Stepwise changes to a minibinder for molybdopterin synthase

The target is the catalytic subunit of bacterial molybdopterin synthase.

Target sequence: MIELTTQPIDFTLVTDSVRTHVAGAVVLFMGTVREFTGDAQTSSLEYEAYPSMALQAMQQLETEACEKWPLHKVSMVHRTGHLDLGEIAVAVAVSAGHRKEAFEAGQWLIDALKERVPIWKKERYANGSTEWVHPDETNAGKRVGTPQGGAS

Starting binder sequence: SAEEALQRFLLGLLEEISREAREKGVREAELTVVSSNVIRVEIAGDAEYYSILSAASSKADLRDRLIAKARKYGFEVEELSERRIRVRILSSR

Computed backbone of the complex, before any changes:
Amino acid sequence: MIELTTQPIDFTLVTDSVRTHVAGAVVLFMGTVREFTGDAQTSSLEYEAYPSMALQAMQQLETEACEKWPLHKVSMVHRTGHLDLGEIAVAVAVSAGHRKEAFEAGQWLIDALKERVPIWKKERYANGSTEWVHPDETNAGKRVGTPQGGAS
Amino acid sequence: SAEEALQRFLLGLLEEISREAREKGVREAELTVVSSNVIRVEIAGDAEYYSILSAASSKADLRDRLIAKARKYGFEVEELSERRIRVRILSSR
């Protein structure tokens, strides 16, 4: 199952799609929407993609993963459009004979998806005015423990 | 590839800026390169952050790519600072 969807991701369906009687291990990764980026509270979040190119890139990642590891099935689903806090933006499920291959492939797939698939997020923060500095800007000079709050 | 994803991100960003500016009745936007993978876009006082999942090699690299893509897309570009540009949306998009 390699999909882009505007609908909420059903992680049980994604997980079941890779189960087989010959696979002794299933790994699921879910990327979820976080409420805070540093001190800034997310007020809206949307994922955008080039659909045909994103699907082709995700299908190529499945092919590459199956060449690298003895996998049984791979599923990758990414949600596009508006997401609420705590919703699932991405689900990657992998089945293999044993847990090592399943975990390694699962990690590789999500890393490669972030690197190679033309999907991006569009965020607005409650304090996204000209006075607020995005955490990535502060991280360029940040080498000391800056308070991030206690919520994460 | 990472290069292809970055180019598609920049194109998609400029298409979105064009559409949002038209909806808001303005013809310009301010763009701030926040990091090697984050651009802040301000249109008519509203700011949004666009995060690509892959990154350019640096803020300067992303800025140079953004300027080049914006000019190719048909925007006029005014360089305001090392990190900030203003784009003016012309008739073709």
């Amino acid at each position: 199952m390699i999909e882009l969807t505007t609908q909420p991701i059903d992680f049980t369906l994604v997980t079941d799609s890779v189960r087989t009687h010959v696979a002794g291990a299933v790994v699921l990764f879910m990327g979820t929407v976080r409420e805070f980026t540093g001190d800034a509270q997310t007020s809206s979040l949307e994922y955008e993609a080039y659909p045909s190119m994103a699907l082709q890139a995700m299908q190529q990642l499945e092919t590459e993963a199956c060449e690298k590891w003895p996998l049984h099935k791979v599923s990758m689903v990414h949600r596009t459009g508006h997401l609420d806090l705590g919703e699932i933006a991405v689900a990657v499920a992998v089945s293999a004979g044993h847990r090592k291959e399943a975990f390694e492939a699962g990690q590789w797939l999500i890393d490669a998806l972030k690197e190679r698939v033309p999907i991006w997020k569009k965020e607005r923060y409650a304090n996204g005015s000209t006075e607020w500095v995005h955490p990535d800007e502060t991280n360029a000079g940040k080498r000391v423990g800056t308070p991030q709050g206690g919520a994460s | 590839s990472a290069e292809e994803a970055l180019q598609r991100f920049l194109l998609g960003l400029l298409e979105e800026i064009s559409r949002e500016a038209r909806e808001k009745g303005v013809r310009e936007a301010e763009l701030t390169v926040v990091s090697s993978n984050v651009i802040r876009v301000e249109i008519a006082g509203d700011a949004e952050y666009y995060s690509i999942l892959s990154a350019a090699s640096s803020k300067a690299d992303l800025r140079d790519r953004l300027i080049a893509k914006a000019r190719k897309y048909g925007f006029e570009v005014e360089e305001l600072s090392e990190r900030r540009i203003r784009v003016r949306i012309l008739s073709s998009r």

All structures and binding effects here are model predictions, and experiments might show something different.

The first step takes the starting binder as the reference, the best design so far, and makes the changes V34H, R40Y and R83K. Binder Val34 rests against target His134 and Glu137, Arg40 grazes target Gly128 and Thr130, and Arg83 forms a salt bridge with target Glu137. Together, the changes decrease the binder's predicted affinity and are dropped. The variant has no reliable modelled pose, so the cause is unclear.

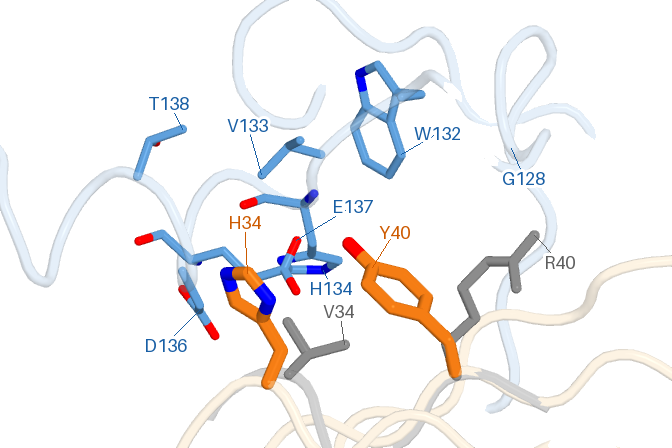
V34H and R40Y are overlaid on the reference pose near target His134 and Glu137, with old side chains gray, new ones orange and target residues blue. Throughout, dashed lines are the polar contacts of just the one model drawn; the description keeps to bonds found in a majority of the models.

The next step combines V38Y, E42S and S51Q in the binder's strands. Val38 lies against target His134, Glu42 makes no lasting contact, and Ser51 pairs backbone to backbone with target Lys121. In complex with the target, this variant is predicted to bind less favorably than the reference, which stays. The variant's placement is uncertain. Larger side chains at 38 and 51 might crowd the strand pairing, but neither is tested alone.

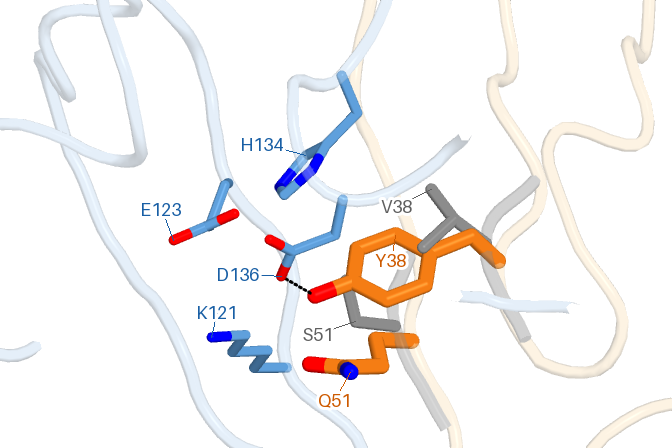
S51Q and V38Y are shown with target Lys121, Glu123, His134 and Asp136.

A2S and L53D come next. Ala2, in the binder's first helix, brushes target Glu115, while Leu53, in a loop, leans on target Lys114 and Ile119. Introduced together, they improve predicted binding, and the variant becomes the reference. Ser2 settles against target Glu115, and Asp53 forms a salt bridge with target Lys114. Elsewhere, binder Glu20 pairs with target Lys122 and binder Ile52 meets target Trp120, while binder Ser51 loses its packing against target Lys121. Matching a lysine with a carboxylate plausibly helps, though the credit cannot be divided between the changes.

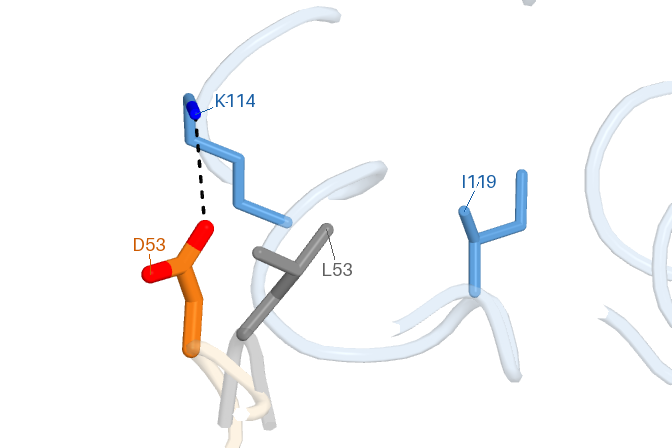
L53D is shown with target Lys114 and Ile119.

Y49F removes a hydroxyl from the binder's third strand, where Tyr49 pairs its backbone with target Glu123 and contacts target Tyr125, Trp132 and His134. The predicted result is poorer binding, so tyrosine stays. Phe49 keeps the backbone bond and the contact with target Tyr125 but loses the others, suggesting that the hydroxyl helps the side chain reach or align with those rings.

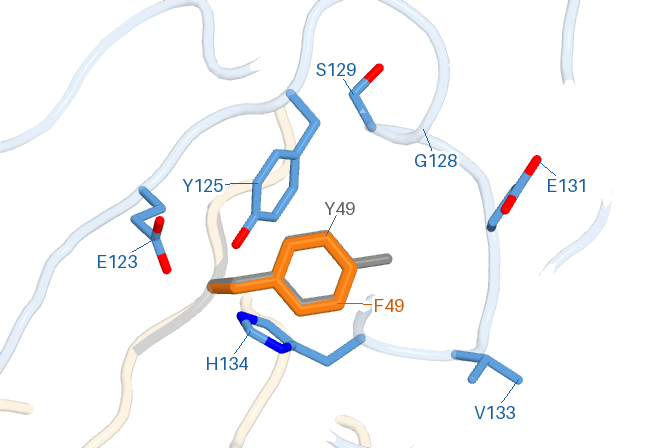
Y49F is shown with target Glu123, Tyr125 and His134.

Another step joins V34M, A47K and R83Q. Binder Val34 sits against target His134 and Glu137, Ala47 skims target Arg124, and Arg83 pairs with target Glu137. What the combination produces is much weaker predicted binding, and it is discarded. No dependable pose emerges. Removing the charge at 83 may contribute, but so may either other change.

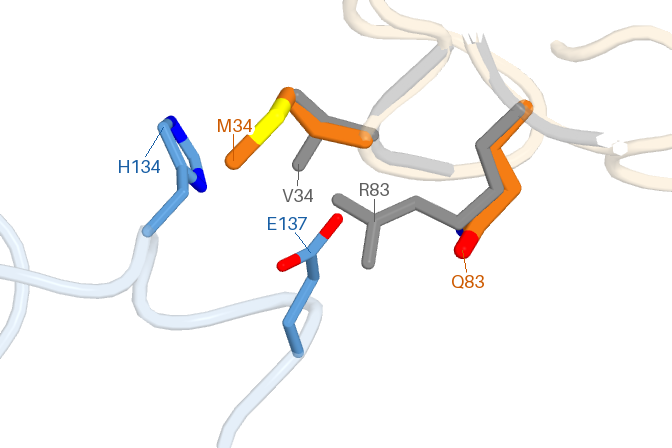
V34M and R83Q are overlaid on the reference pose beside target His134 and Glu137.

L11F alters a leucine in the binder's first helix that lies against target Tyr50. This variant is predicted to bind the target worse, so leucine stays. Phe11 still touches that tyrosine, while the salt bridge between binder Arg83 and target Glu137 disappears. The bulkier ring may shift the binder, but the local contacts do not explain the result.

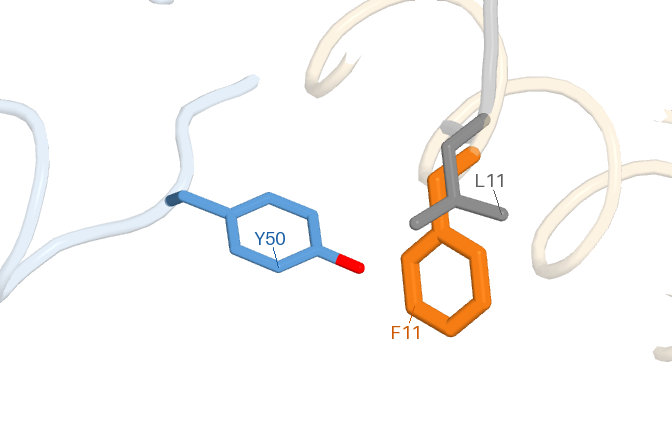
L11F is shown with target Tyr50.

A5G removes the methyl group with which binder Ala5, in the same helix, touches target Arg116. The change greatly decreases computed affinity and is not kept. The model cannot place the variant with confidence. Glycine offers less packing surface and tends to destabilize helices, and either effect could matter here.

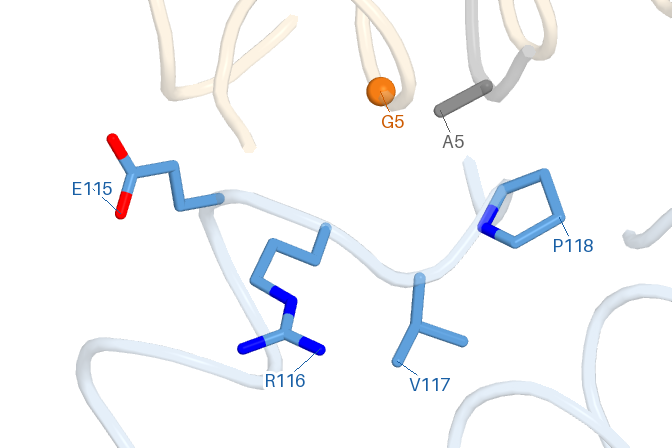
A5G is shown with target Glu115, Arg116, Val117 and Pro118.

Y50R replaces the binder's own Tyr50, which lies on the third strand against target Lys122. The variant is predicted to bind far less favorably than the reference and is set aside. With no trustworthy pose, the reason is an inference: an aromatic ring can cradle a lysine's hydrocarbon stem, whereas arginine would bring a like charge close to it.

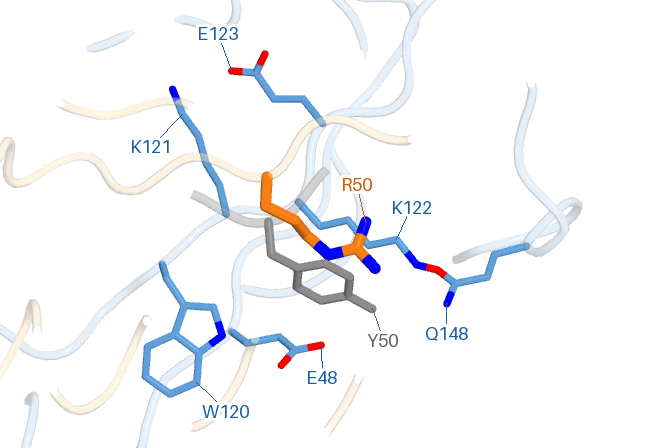
Y50R is shown with target Glu48, Trp120 and Lys122.

R8Y returns to the first helix, where binder Arg8 contacts target Met53 and Pro118. When introduced, it greatly improves predicted binding, and it joins A2S and L53D in the reference. Tyr8 keeps those contacts and also reaches target Tyr50, although binder Glu20 loses its salt bridge with target Lys122. A flat aromatic ring probably suits this largely nonpolar patch better than a flexible, charged side chain.

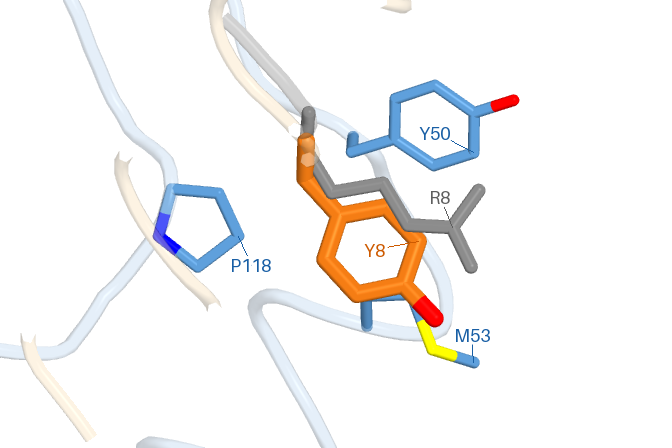
R8Y is shown with target Tyr50, Met53 and Pro118.

D46E lengthens binder Asp46, a third-strand residue that only grazes target Arg124. The modelled result is essentially unaffected binding, so the reference stands. Glu46 forms a salt bridge with that arginine, and binder Glu20 pairs again with target Lys122. Such bridges may barely repay the cost of shedding water and immobilizing long side chains.

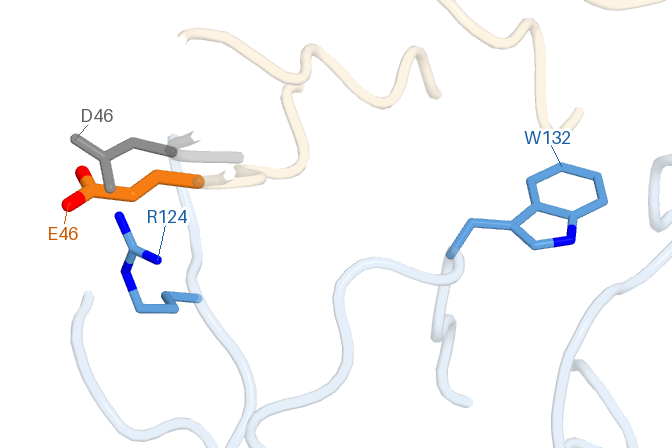
D46E is shown with target Arg124 and Trp132.

A47P changes the neighboring binder residue, Ala47, which also lightly touches target Arg124. It produces about the same predicted binding, leaving the reference as it is. Pro47 rests on target Trp132, and binder Asp46 gains a salt bridge with target Arg124, but binder Glu48 loses its bridge with target Lys122. The gains and the loss may cancel.

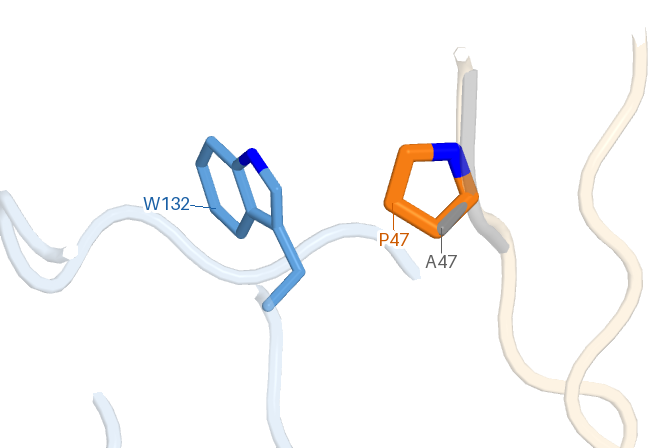
A47P is shown with target Trp132.

E16S shortens Glu16 in the binder's first helix, which pairs with target Lys122 but sits near the like charge of target Glu48. This variant is expected to bind about as well as the reference and does not replace it. Ser16 hydrogen-bonds to target Glu48, and binder Asp46 pairs with target Arg124. Relief of the repulsion and the new contacts may just offset the lost salt bridge.

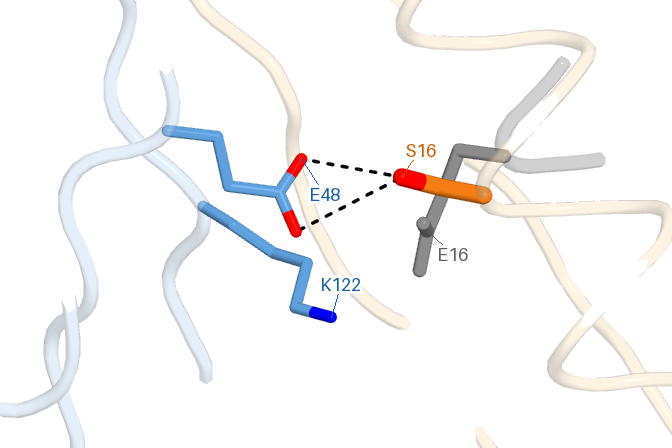
E16S is shown with target Glu48 and Lys122.

The following step groups A5E, S51N and R83P. Binder Ala5 touches target Arg116, Ser51 bonds through its backbone to target Lys121, and Arg83 pairs with target Glu137. These changes sharply decrease predicted affinity and are dropped. No convincing pose is found. Proline removes the charge at 83 and could distort the loop, but all three changes affect interface positions, so none can be singled out.

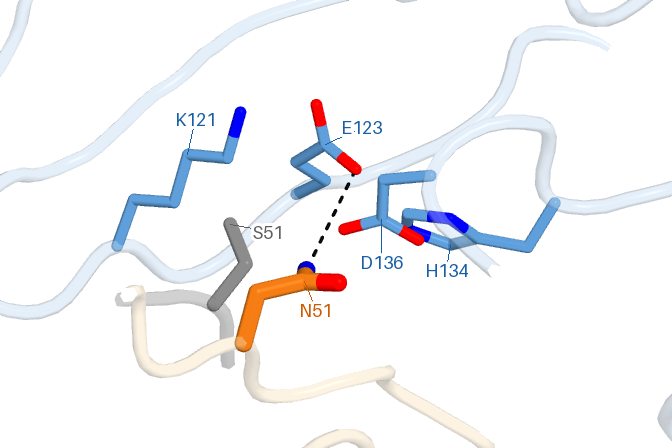
S51N is shown with target Lys121, Glu123, His134 and Asp136.

E16L, E48I and I52T are then tried together. Binder Glu16 pairs with target Lys122, binder Glu48 bridges to target Lys122 and Arg124, and binder Ile52 lies against target Trp120. The variant is computed to bind far less favorably than the reference, which is retained. The variant's pose is unresolved. A possible reason is mismatched chemistry, with nonpolar groups facing charges and a more polar group facing the tryptophan.

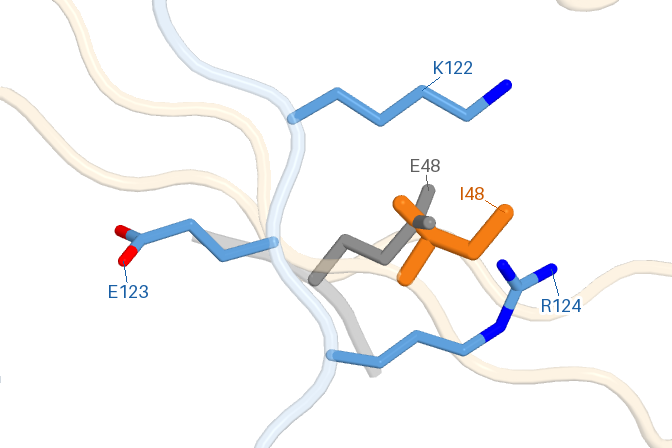
E48I is shown with target Lys122, Glu123 and Arg124.

Another step combines E16S, A47P and K69S. Binder Glu16 lies near target Glu48 and Lys122, Ala47 brushes target Arg124, and Lys69, in the second helix, has no persistent target contact. Introduced together, the changes improve predicted binding, and all are kept. Ser16 hydrogen-bonds to target Glu48, while Pro47 only skims target Arg124. Binder Asp46 gains a salt bridge with that arginine, and binder Glu48 loses its bridge with target Lys122. Since E16S and A47P are each about neutral alone, the gain may come from their combination, from K69S or from both. The contacts do not settle it.

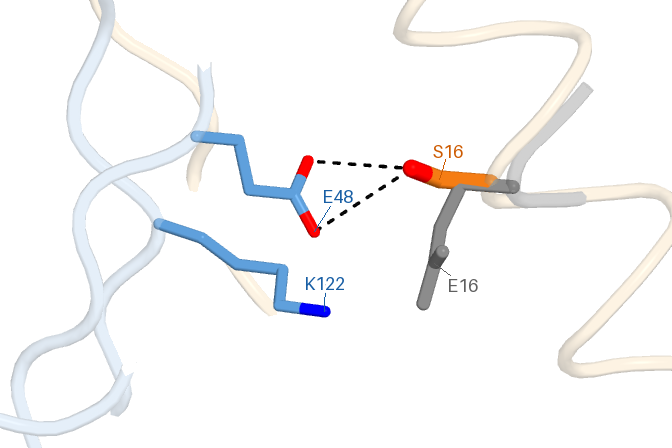
E16S, as part of the combined variant, is shown with target Glu48 and Lys122.

The best design overall carries A2S, R8Y, E16S, A47P, L53D and K69S. It has a confidently modelled interface and is predicted to bind far better than the starting binder.

Final binder sequence: SSEEALQYFLLGLLESISREAREKGVREAELTVVSSNVIRVEIAGDPEYYSIDSAASSKADLRDRLIASARKYGFEVEELSERRIRVRILSSR

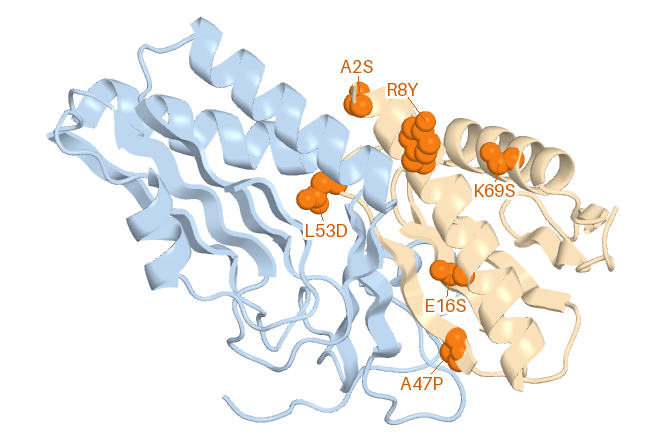
The final complex is shown with the target pale blue, the binder pale orange and side chains that differ from the start as orange spheres.

Against this target, the predictions favor an interface carried mainly by the binder's first helix, third strand and following loop. On the helix, they favor tyrosine at 8 against target Tyr50, Met53 and Pro118, alanine over glycine at 5, and leucine over phenylalanine at 11. On the strand, they favor keeping the backbone pairing with target Lys121 and Glu123, tyrosine with its hydroxyl at 49, and tyrosine over arginine at 50, beside target Lys122.

With less certainty, because the evidence comes from combined changes, they favor acidic residues at binder positions 53 and 48, facing target Lys114 and Arg124 respectively, and a nonpolar residue at 52 against target Trp120. Binder Ser16 and Pro47 are favored only as a set with Ser69. Every combination that replaces binder Val34, Ser51 or Arg83 lowers predicted binding, so those are safest left alone, and an added salt bridge should not by itself be read as a gain.